# Binding the strand edge of a DUF4440 protein

How can a small protein grip a surface that mixes exposed backbone, patches of hydrocarbon and charges of both signs? Water already satisfies the polar groups, so a binder has to replace those hydrogen bonds while finding something nonpolar to cover. That was the problem posed by a site on a DUF4440 domain-containing protein from Hyphomicrobiales, and the candidate was a minibinder of 65 residues.

The target sequence: MKGRALATLLMGSWALTGSPAIADTTAEKAIRDALTRWTADFNARDASRICDLFAPDLRYDFRGQPERDFNAMCSGLKQALADRSKTLSYAFDIKEIIVSGDMAIVRLVWTSKLSRSDSGQVIETKEPGLDVFRRQPDGMWRISRYMAYEAP

The starting binder: MIIELFEQYFKMIYNGKKYKVKIRKFKDGDDYFYIAYIYDGDRVRVKYFDGDFDIFDIVLYFIKE

Folding the sequences together gives this model.
Amino acid sequence: MKGRALATLLMGSWALTGSPAIADTTAEKAIRDALTRWTADFNARDASRICDLFAPDLRYDFRGQPERDFNAMCSGLKQALADRSKTLSYAFDIKEIIVSGDMAIVRLVWTSKLSRSDSGQVIETKEPGLDVFRRQPDGMWRISRYMAYEAP
Amino acid sequence: MIIELFEQYFKMIYNGKKYKVKIRKFKDGDDYFYIAYIYDGDRVRVKYFDGDFDIFDIVLYFIKE
Repeated sequence: MKGRALATLLMGSWALTGSPAIADTTAEKAIRDALTRWTADFNARDASRICDLFAPDLRYDFRGQPERDFNAMCSGLKQALADRSKTLSYAFDIKEIIVSGDMAIVRLVWTSKLSRSDSGQVIETKEPGLDVFRRQPDGMWRISRYMAYEAP
Repeated sequence: MIIELFEQYFKMIYNGKKYKVKIRKFKDGDDYFYIAYIYDGDRVRVKYFDGDFDIFDIVLYFIKE
């Protein structure tokens, strides 16, 4: 027991304190927390902060639609949460986060589930995509660019 | 002129069974139409839809009993 506890403490402390990768950990955690919070808020139908994941200069492309902006994203999210005839929920799977200064690239897959209240049907969509996060003047990380497609 | 606008892919889950669906949307002048492909194992079924329709009804349309 003694030798195992000592080796574990030394190895854990050494690896954590000496790694340059830990310099990116704060930004990665902030980005994971932002995505987690947004997802929880959306799935709980809480619209009070639902636009806060996105930067005011947002531009994004999806499903062959014209380029859209922050107002389109925010309006669409609020409309989706207000529609009581359908329930939309999200989950995400982060593939990687690459941080460079005040910008980060997140490669991820969103899974959406859409159902009608009177139906036994669920539409599940897998959406691989890429988010560009930027650190804002207030210190928060927000999505400024986004592109995704629906996977087969 | 007929123009293909996009393809959309999703999975429809109904009565515990999963169906892979592809929808192709087309513009023909001021009108729209869709071609839906339903994959069930090795089998693919194809249907044409004119105008607006509820995507929740696609699988039911293919599997009506």

Every structure and binding effect here, however plausible, was a prediction and never a measurement.

In the starting model, the binder's first strand paired with the target's Val122 and Glu124, while its helix lay against the target's Arg116, Gln121 and Ile123. Each variant mutated the binder and was compared with the incumbent, the best design up to that point.

## The first strand and its neighbouring helix

We began with Phe10 to Trp in the strand and Asp57 to Phe in the helix, a pair predicted to be strongly deleterious. Phe10 had rested on the target's Ile123, and Asp57 had formed a salt bridge with its Arg116. The variant could not be placed reliably on the target, so the added bulk and the lost charge could not be judged separately.

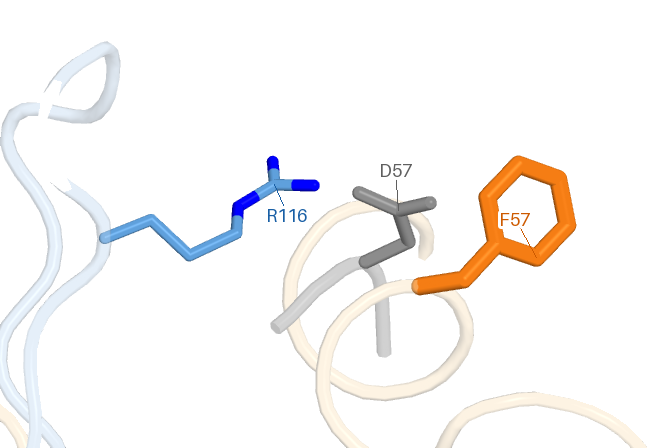
Asp57 to Phe near the target's Arg116, overlaid on the earlier pose, with the old side chain gray, the new one orange and target residues blue. In every panel, a dashed line is a polar contact in that particular model; the description keeps to bonds found in a majority of the models.

The next variant combined Phe6 to Leu, Lys11 to Phe, Asp54 to Gln and Ile55 to Leu, and was predicted to bind far worse. It had no dependable pose. It gave up the charges through which Lys11 and Asp54 had paired with the target's Glu124 and Arg116, and reshaped the side chains touching its Arg63, Gly64 and Ile123. Any of these could have mattered.

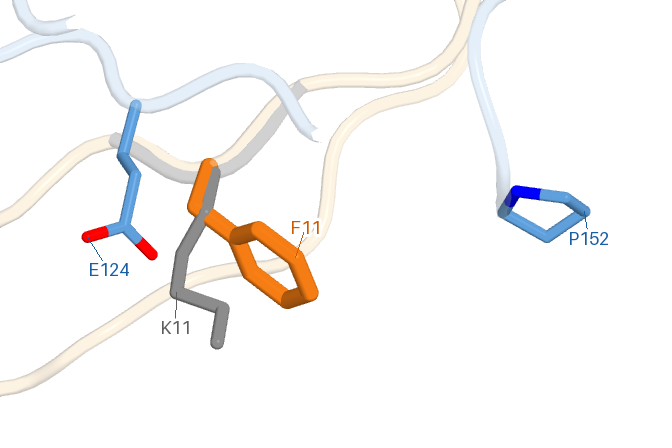
Lys11 to Phe, overlaid on the earlier pose, with the target's Glu124 and Pro152.

Phe10 to Lys, on its own, was predicted to be beneficial. Lysine kept the contact with the target's Ile123, and added packing and a hydrogen bond at Thr125 and a salt bridge to Glu150. Its hydrocarbon stem and charged tip apparently suited a spot where a nonpolar patch bordered polar groups. Although the binder's Asp57 lost its salt bridge, and Met12 and Leu60 lost touch with the target's Gln121, this variant became the incumbent.

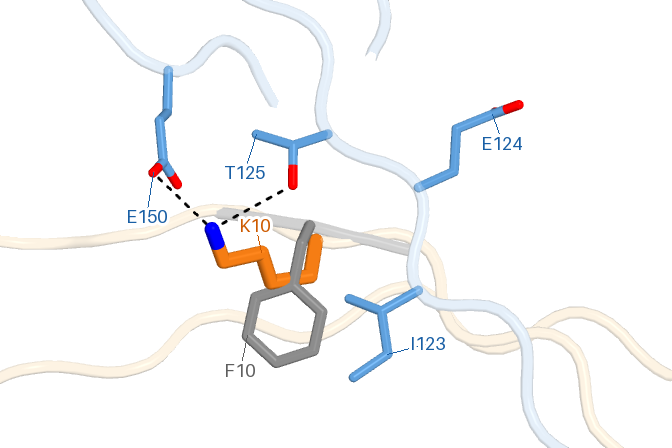
Phe10 to Lys among the target's Ile123, Glu124, Thr125 and Glu150.

Then came Phe6 to Asn, Tyr9 to Lys, Lys10 to His and Lys11 to Met, which together underperformed badly in silico. Asn6 no longer held the target's Gly64, and Lys9 kept Pro152 but lost the backbone hydrogen bond to Glu150. His10 still bonded to the target's Thr125, yet the salt bridges from positions 10 and 11 were gone. The damage could have been cumulative.

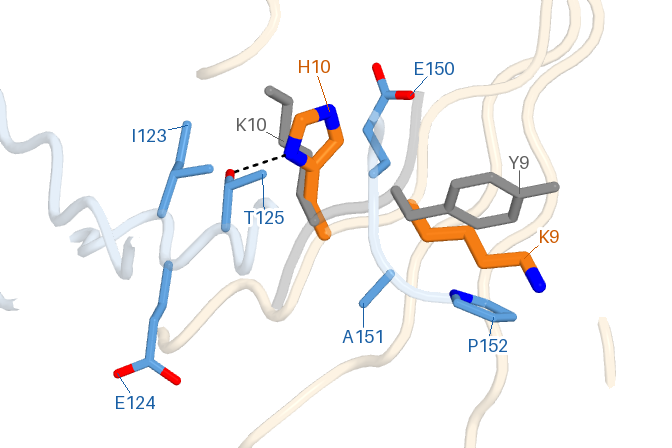
Lys10 to His and Tyr9 to Lys, with the target's Ile123 to Thr125 and Glu150 to Pro152.

## Around the target's Ile123

Met12 to Gln in the strand, with Ile55 to Leu in the helix, was expected to hurt. Both positions touched the target's Ile123 before and after. A more polar side chain or a differently branched one may have fitted that surface less well, but the contacts did not show which.

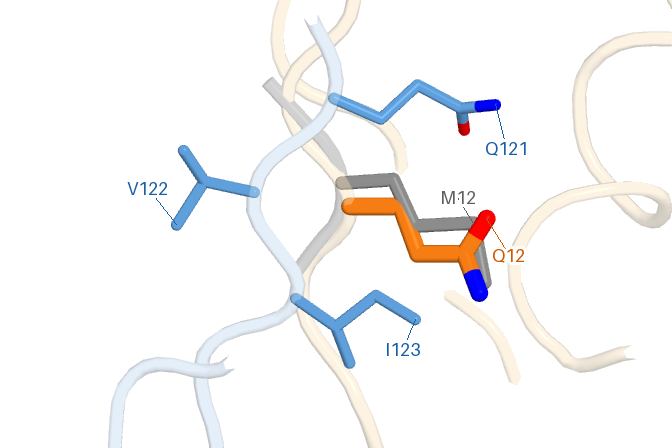
Met12 to Gln beside the target's Gln121, Val122 and Ile123.

Ile55 to Val alone was predicted to bind worse. Valine still reached the target's Ile123, but with one carbon fewer it presumably covered less of it.

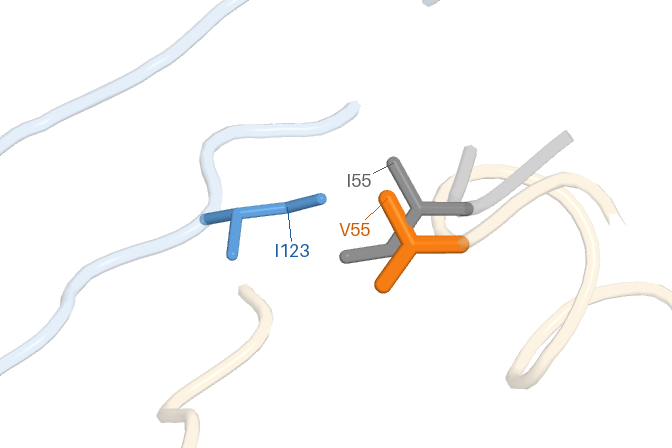
Ile55 to Val against the target's Ile123.

For Phe56 to Ser, the prediction was strongly deleterious. This helix residue had spread across the target's Lys86, Leu114, Ser115, Arg116, Ser119, Gln121 and Ile123, with a backbone hydrogen bond to Gln121. Serine could not replace that broad nonpolar face, and no convincing complex emerged, suggesting that the ring was an anchor.

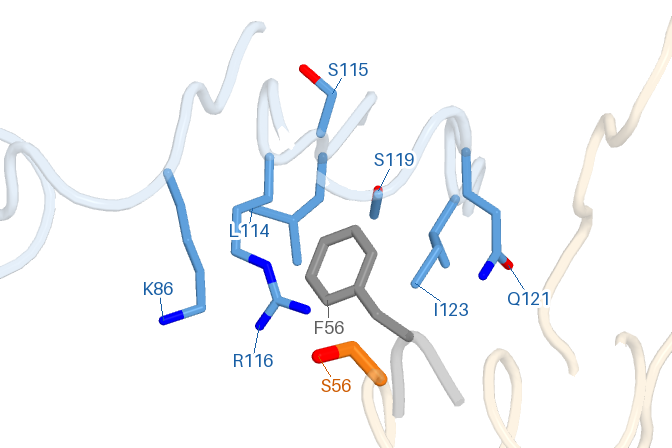
Phe56 to Ser, overlaid on the earlier pose, amid target residues including Lys86, Leu114, Arg116, Gln121 and Ile123.

Met12 to Tyr, with Asn15 to Lys in the following loop, outperformed the incumbent in silico, and both mutations were carried forward. Tyr12 lay on the target's Ile123 as methionine had, and Lys15, like asparagine, only grazed Gly120. The binder's Lys10 stopped packing on the target's Thr125 but kept its hydrogen bond. A flat ring may have covered Ile123 better, though neither mutation was tested alone.

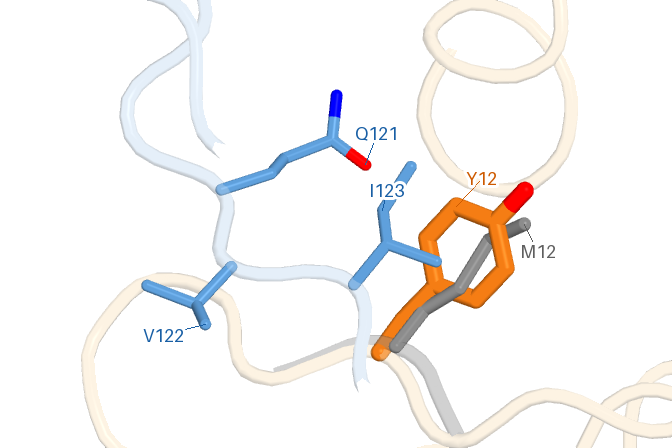
Met12 to Tyr beside the target's Gln121, Val122 and Ile123.

## Along the paired strand

Gln8 to Met in the strand, with Tyr61 to Ala in the helix, was predicted to bind much worse. Met8 stayed against the target's Glu150 but lost glutamine's hydrogen bond, while position 61 had no lasting target contact in either form. The binder's Asp54 and Asp57 gained salt bridges to the target's Lys86 and Arg116, but Lys11, Tyr14 and Phe56 each lost some packing. Removing the tyrosine might have loosened the binder's own fold.

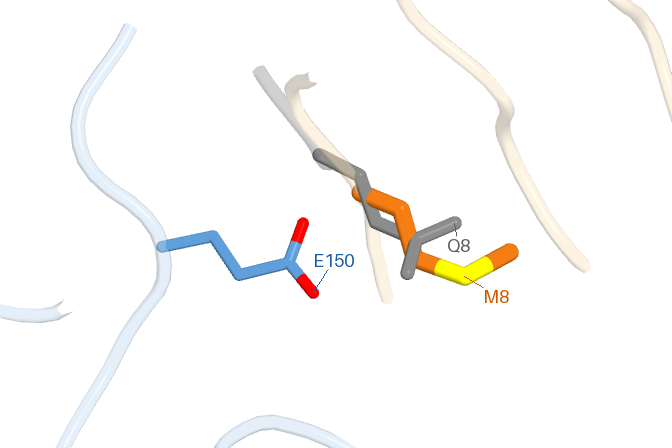
Gln8 to Met next to the target's Glu150.

Ile13 to Thr was expected to hurt severely. Ile13 had paired with the target's Val122 through backbone atoms, which threonine also has, yet the variant found no reliable pose. The contacts did not explain why.

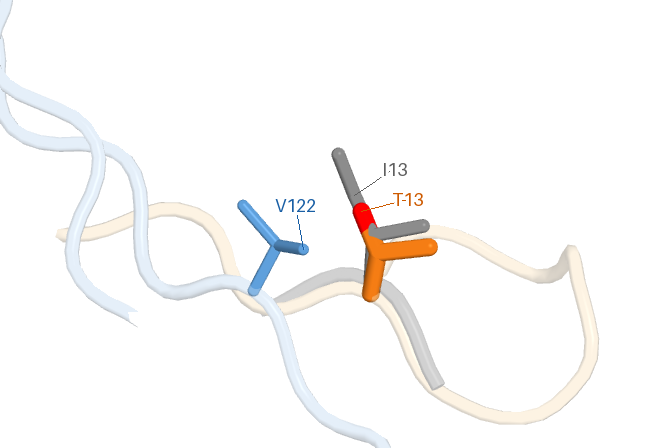
Ile13 to Thr, overlaid on the earlier pose, opposite the target's Val122.

Phe6 to Tyr was predicted to be neutral, so the incumbent stayed. The ring kept its contact with the target's Gly64, though not Arg63, and the new hydroxyl found no hydrogen-bond partner on the target.

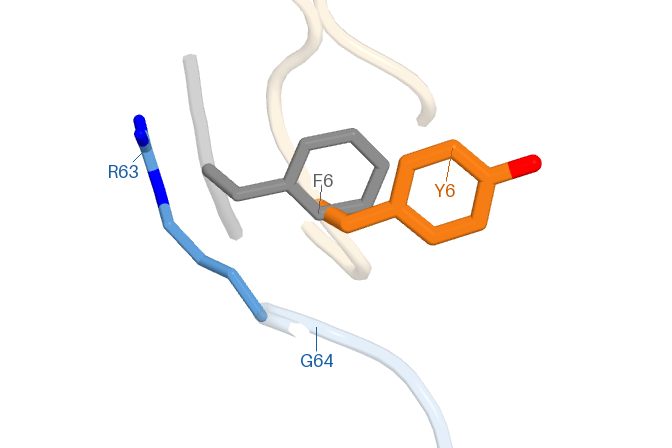
Phe6 to Tyr at the target's Arg63 and Gly64.

Combining Phe6 to Tyr with Ile13 to Thr gave a variant that underperformed by a wide margin in silico. Neither the contact with the target's Arg63 and Gly64 nor the pairing with Val122 could be modelled with confidence, much as with threonine alone.

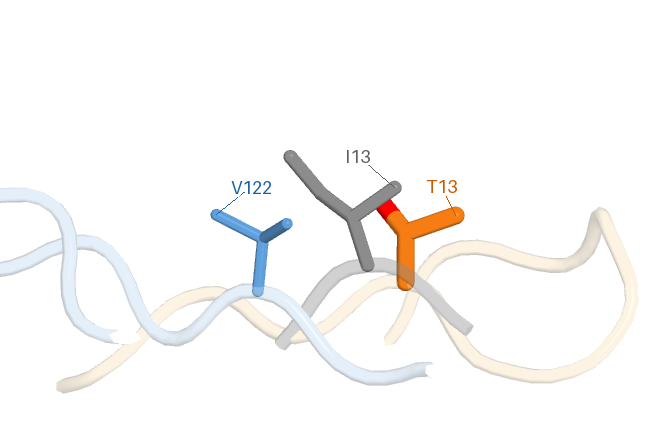
Ile13 to Thr from the double mutant, overlaid on the earlier pose near the target's Val122.

Lys10 to Arg with Tyr12 to Asp was predicted to be highly deleterious. Arginine kept the charge and the contact with the target's Ile123, but lost the bonds to Thr125 and Glu150. Asp12 left Ile123 for a hydrogen bond to the target's Gln121. Elsewhere, the binder's Ile13 gained packing and Asp57 regained its salt bridge, while Phe6, Lys11 and Tyr14 lost packing. Poorer geometry at position 10 and less nonpolar cover at position 12 were both plausible causes.

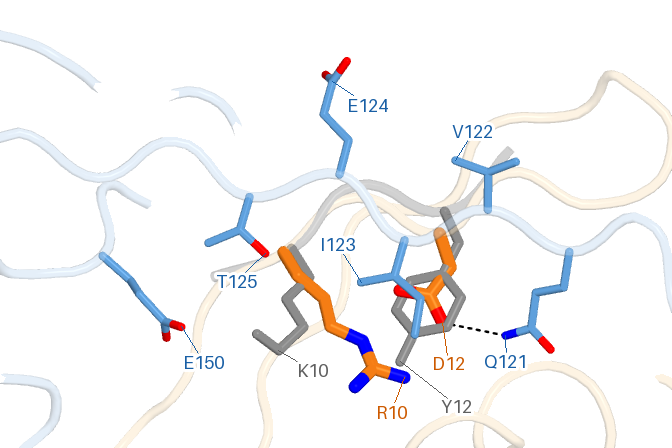
Lys10 to Arg and Tyr12 to Asp, with the target's Gln121 to Thr125 and Glu150.

## The helix, its approach loop and the sheet

Asp54 to Tyr with Ile55 to Leu was predicted to bind far worse, and its placement was uncertain. The pair removed the charge facing the target's Arg116 and altered the branching against Ile123. Leu55 had now featured in several unfavourable variants, but never by itself.

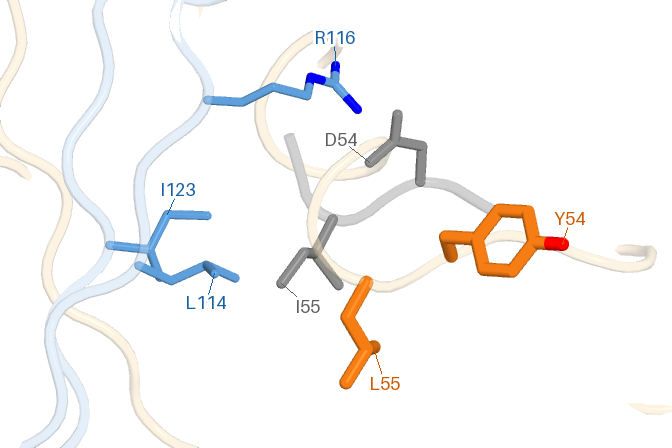
Asp54 to Tyr and Ile55 to Leu, overlaid on the earlier pose, near the target's Leu114, Arg116 and Ile123.

Phe53 to Gln, in the loop before the helix, was expected to hurt greatly. Neither side chain made sustained contact with the target. The binder's Tyr12 gained a hydrogen bond and packing at the target's Gln121, and Asp54 gained a salt bridge to Lys86, while Phe56 lost Ser119. Those shifts hardly explained the result; perhaps Phe53 supported the helix from within the binder.

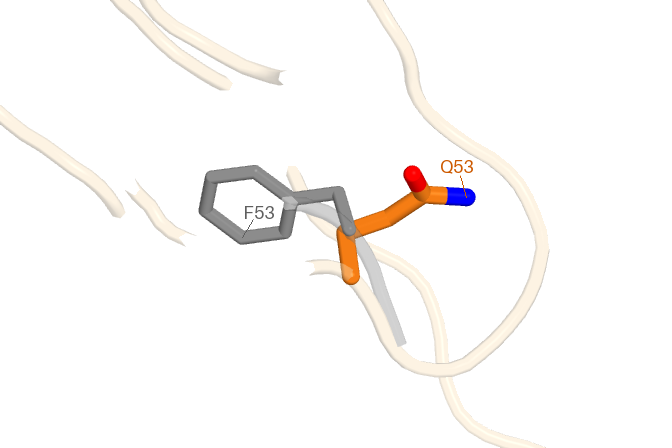
Phe53 to Gln, with no target residue near enough to be drawn.

Tyr14 to Ile with Phe56 to Trp underperformed sharply in silico. Tyr14 had lain over the target's Gly120 and Gln121, and Phe56 had filled the neighbouring patch by Leu114 and Arg116. No trustworthy pose resulted. Tryptophan may have been too large, although the loss of Tyr14 could equally have been responsible.

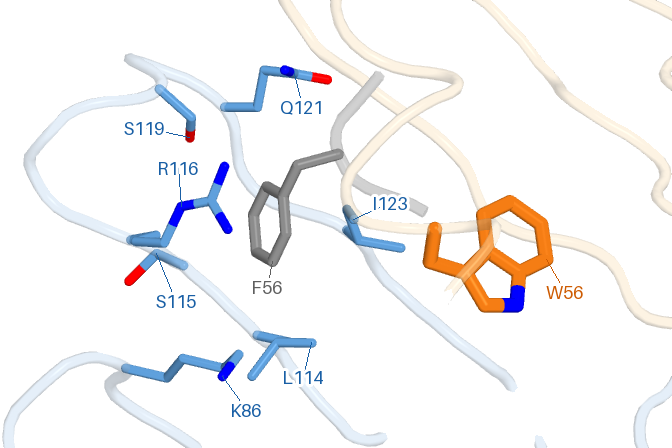
Phe56 to Trp, overlaid on the earlier pose, amid target residues including Lys86, Leu114, Arg116, Gln121 and Ile123.

Another variant joined Phe6 to Tyr, Gln8 to Met, Ile13 to Thr and Ile35 to Leu. It was predicted to bind better and became the incumbent, with all four retained. Tyr6 touched the target's Arg63 and Gly64, Met8 lay on Glu150 without glutamine's hydrogen bond, and Thr13 preserved the backbone pairing with Val122. Position 35, in the binder's third strand, stayed clear of the target.

These contacts did not account for the gain. Thr13 had fared badly alone and with Tyr6, so adding Met8, Leu35 or both evidently changed the picture, possibly through the binder's internal packing.

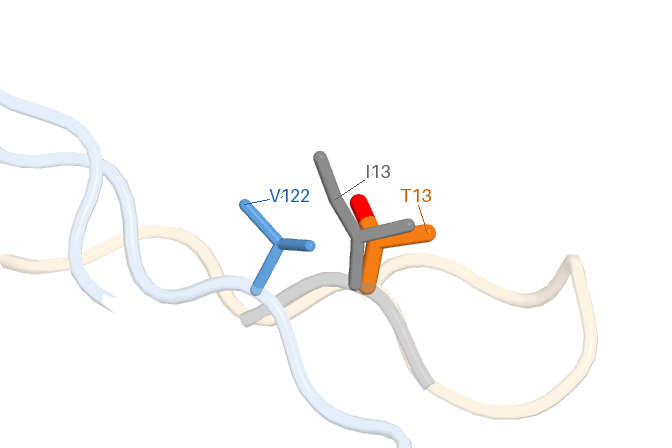
Ile13 to Thr from the quadruple mutant, opposite the target's Val122.

Ile58 to Val, in the helix, came out as neutral in the predictions and was not kept. Neither residue engaged the target steadily, which may be why shortening it mattered less than at position 55.

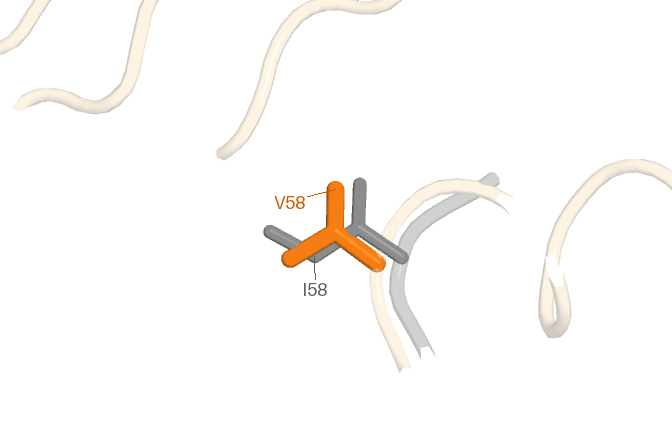
Ile58 to Val, with no target residue close enough to appear.

## The interface as a whole

The best design carried Tyr6, Met8, Lys10, Tyr12, Thr13, Lys15 and Leu35 as its mutations. It was predicted to bind far better than the start, with a confidently modelled interface.

Its sequence: MIIELYEMYKKYTYKGKKYKVKIRKFKDGDDYFYLAYIYDGDRVRVKYFDGDFDIFDIVLYFIKE

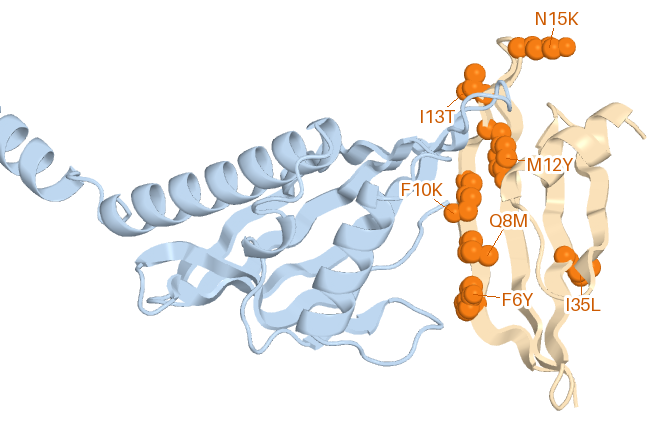
The final complex, with the target pale blue, the binder pale orange and the side chains that differ from the start as orange spheres.

So what did this target want? The predictions favoured a binder strand pairing through positions 11 and 13 with the target's Glu124 and Val122, extended by the backbone bond from Tyr9 to Glu150. Beside it, they favoured phenylalanine at position 56, and isoleucine at 55 with tyrosine at 12 to cover the target's Ile123. Lysine at position 10 was the one gain isolated by a single mutation, linking the target's Ile123, Thr125 and Glu150. The best model also kept Asp54 against the target's Arg116, and aromatic rings at positions 6 and 14 against its loops, though the need for these was never isolated.

The predictions disfavoured shrinking positions 55 or 56, replacing Phe53 with a polar residue, and introducing Thr13 without its accompanying mutations. Extra salt bridges at the margins did not rescue poor variants. What they favoured was a paired backbone, closely fitted nonpolar cover, and a charge able to reach its partner.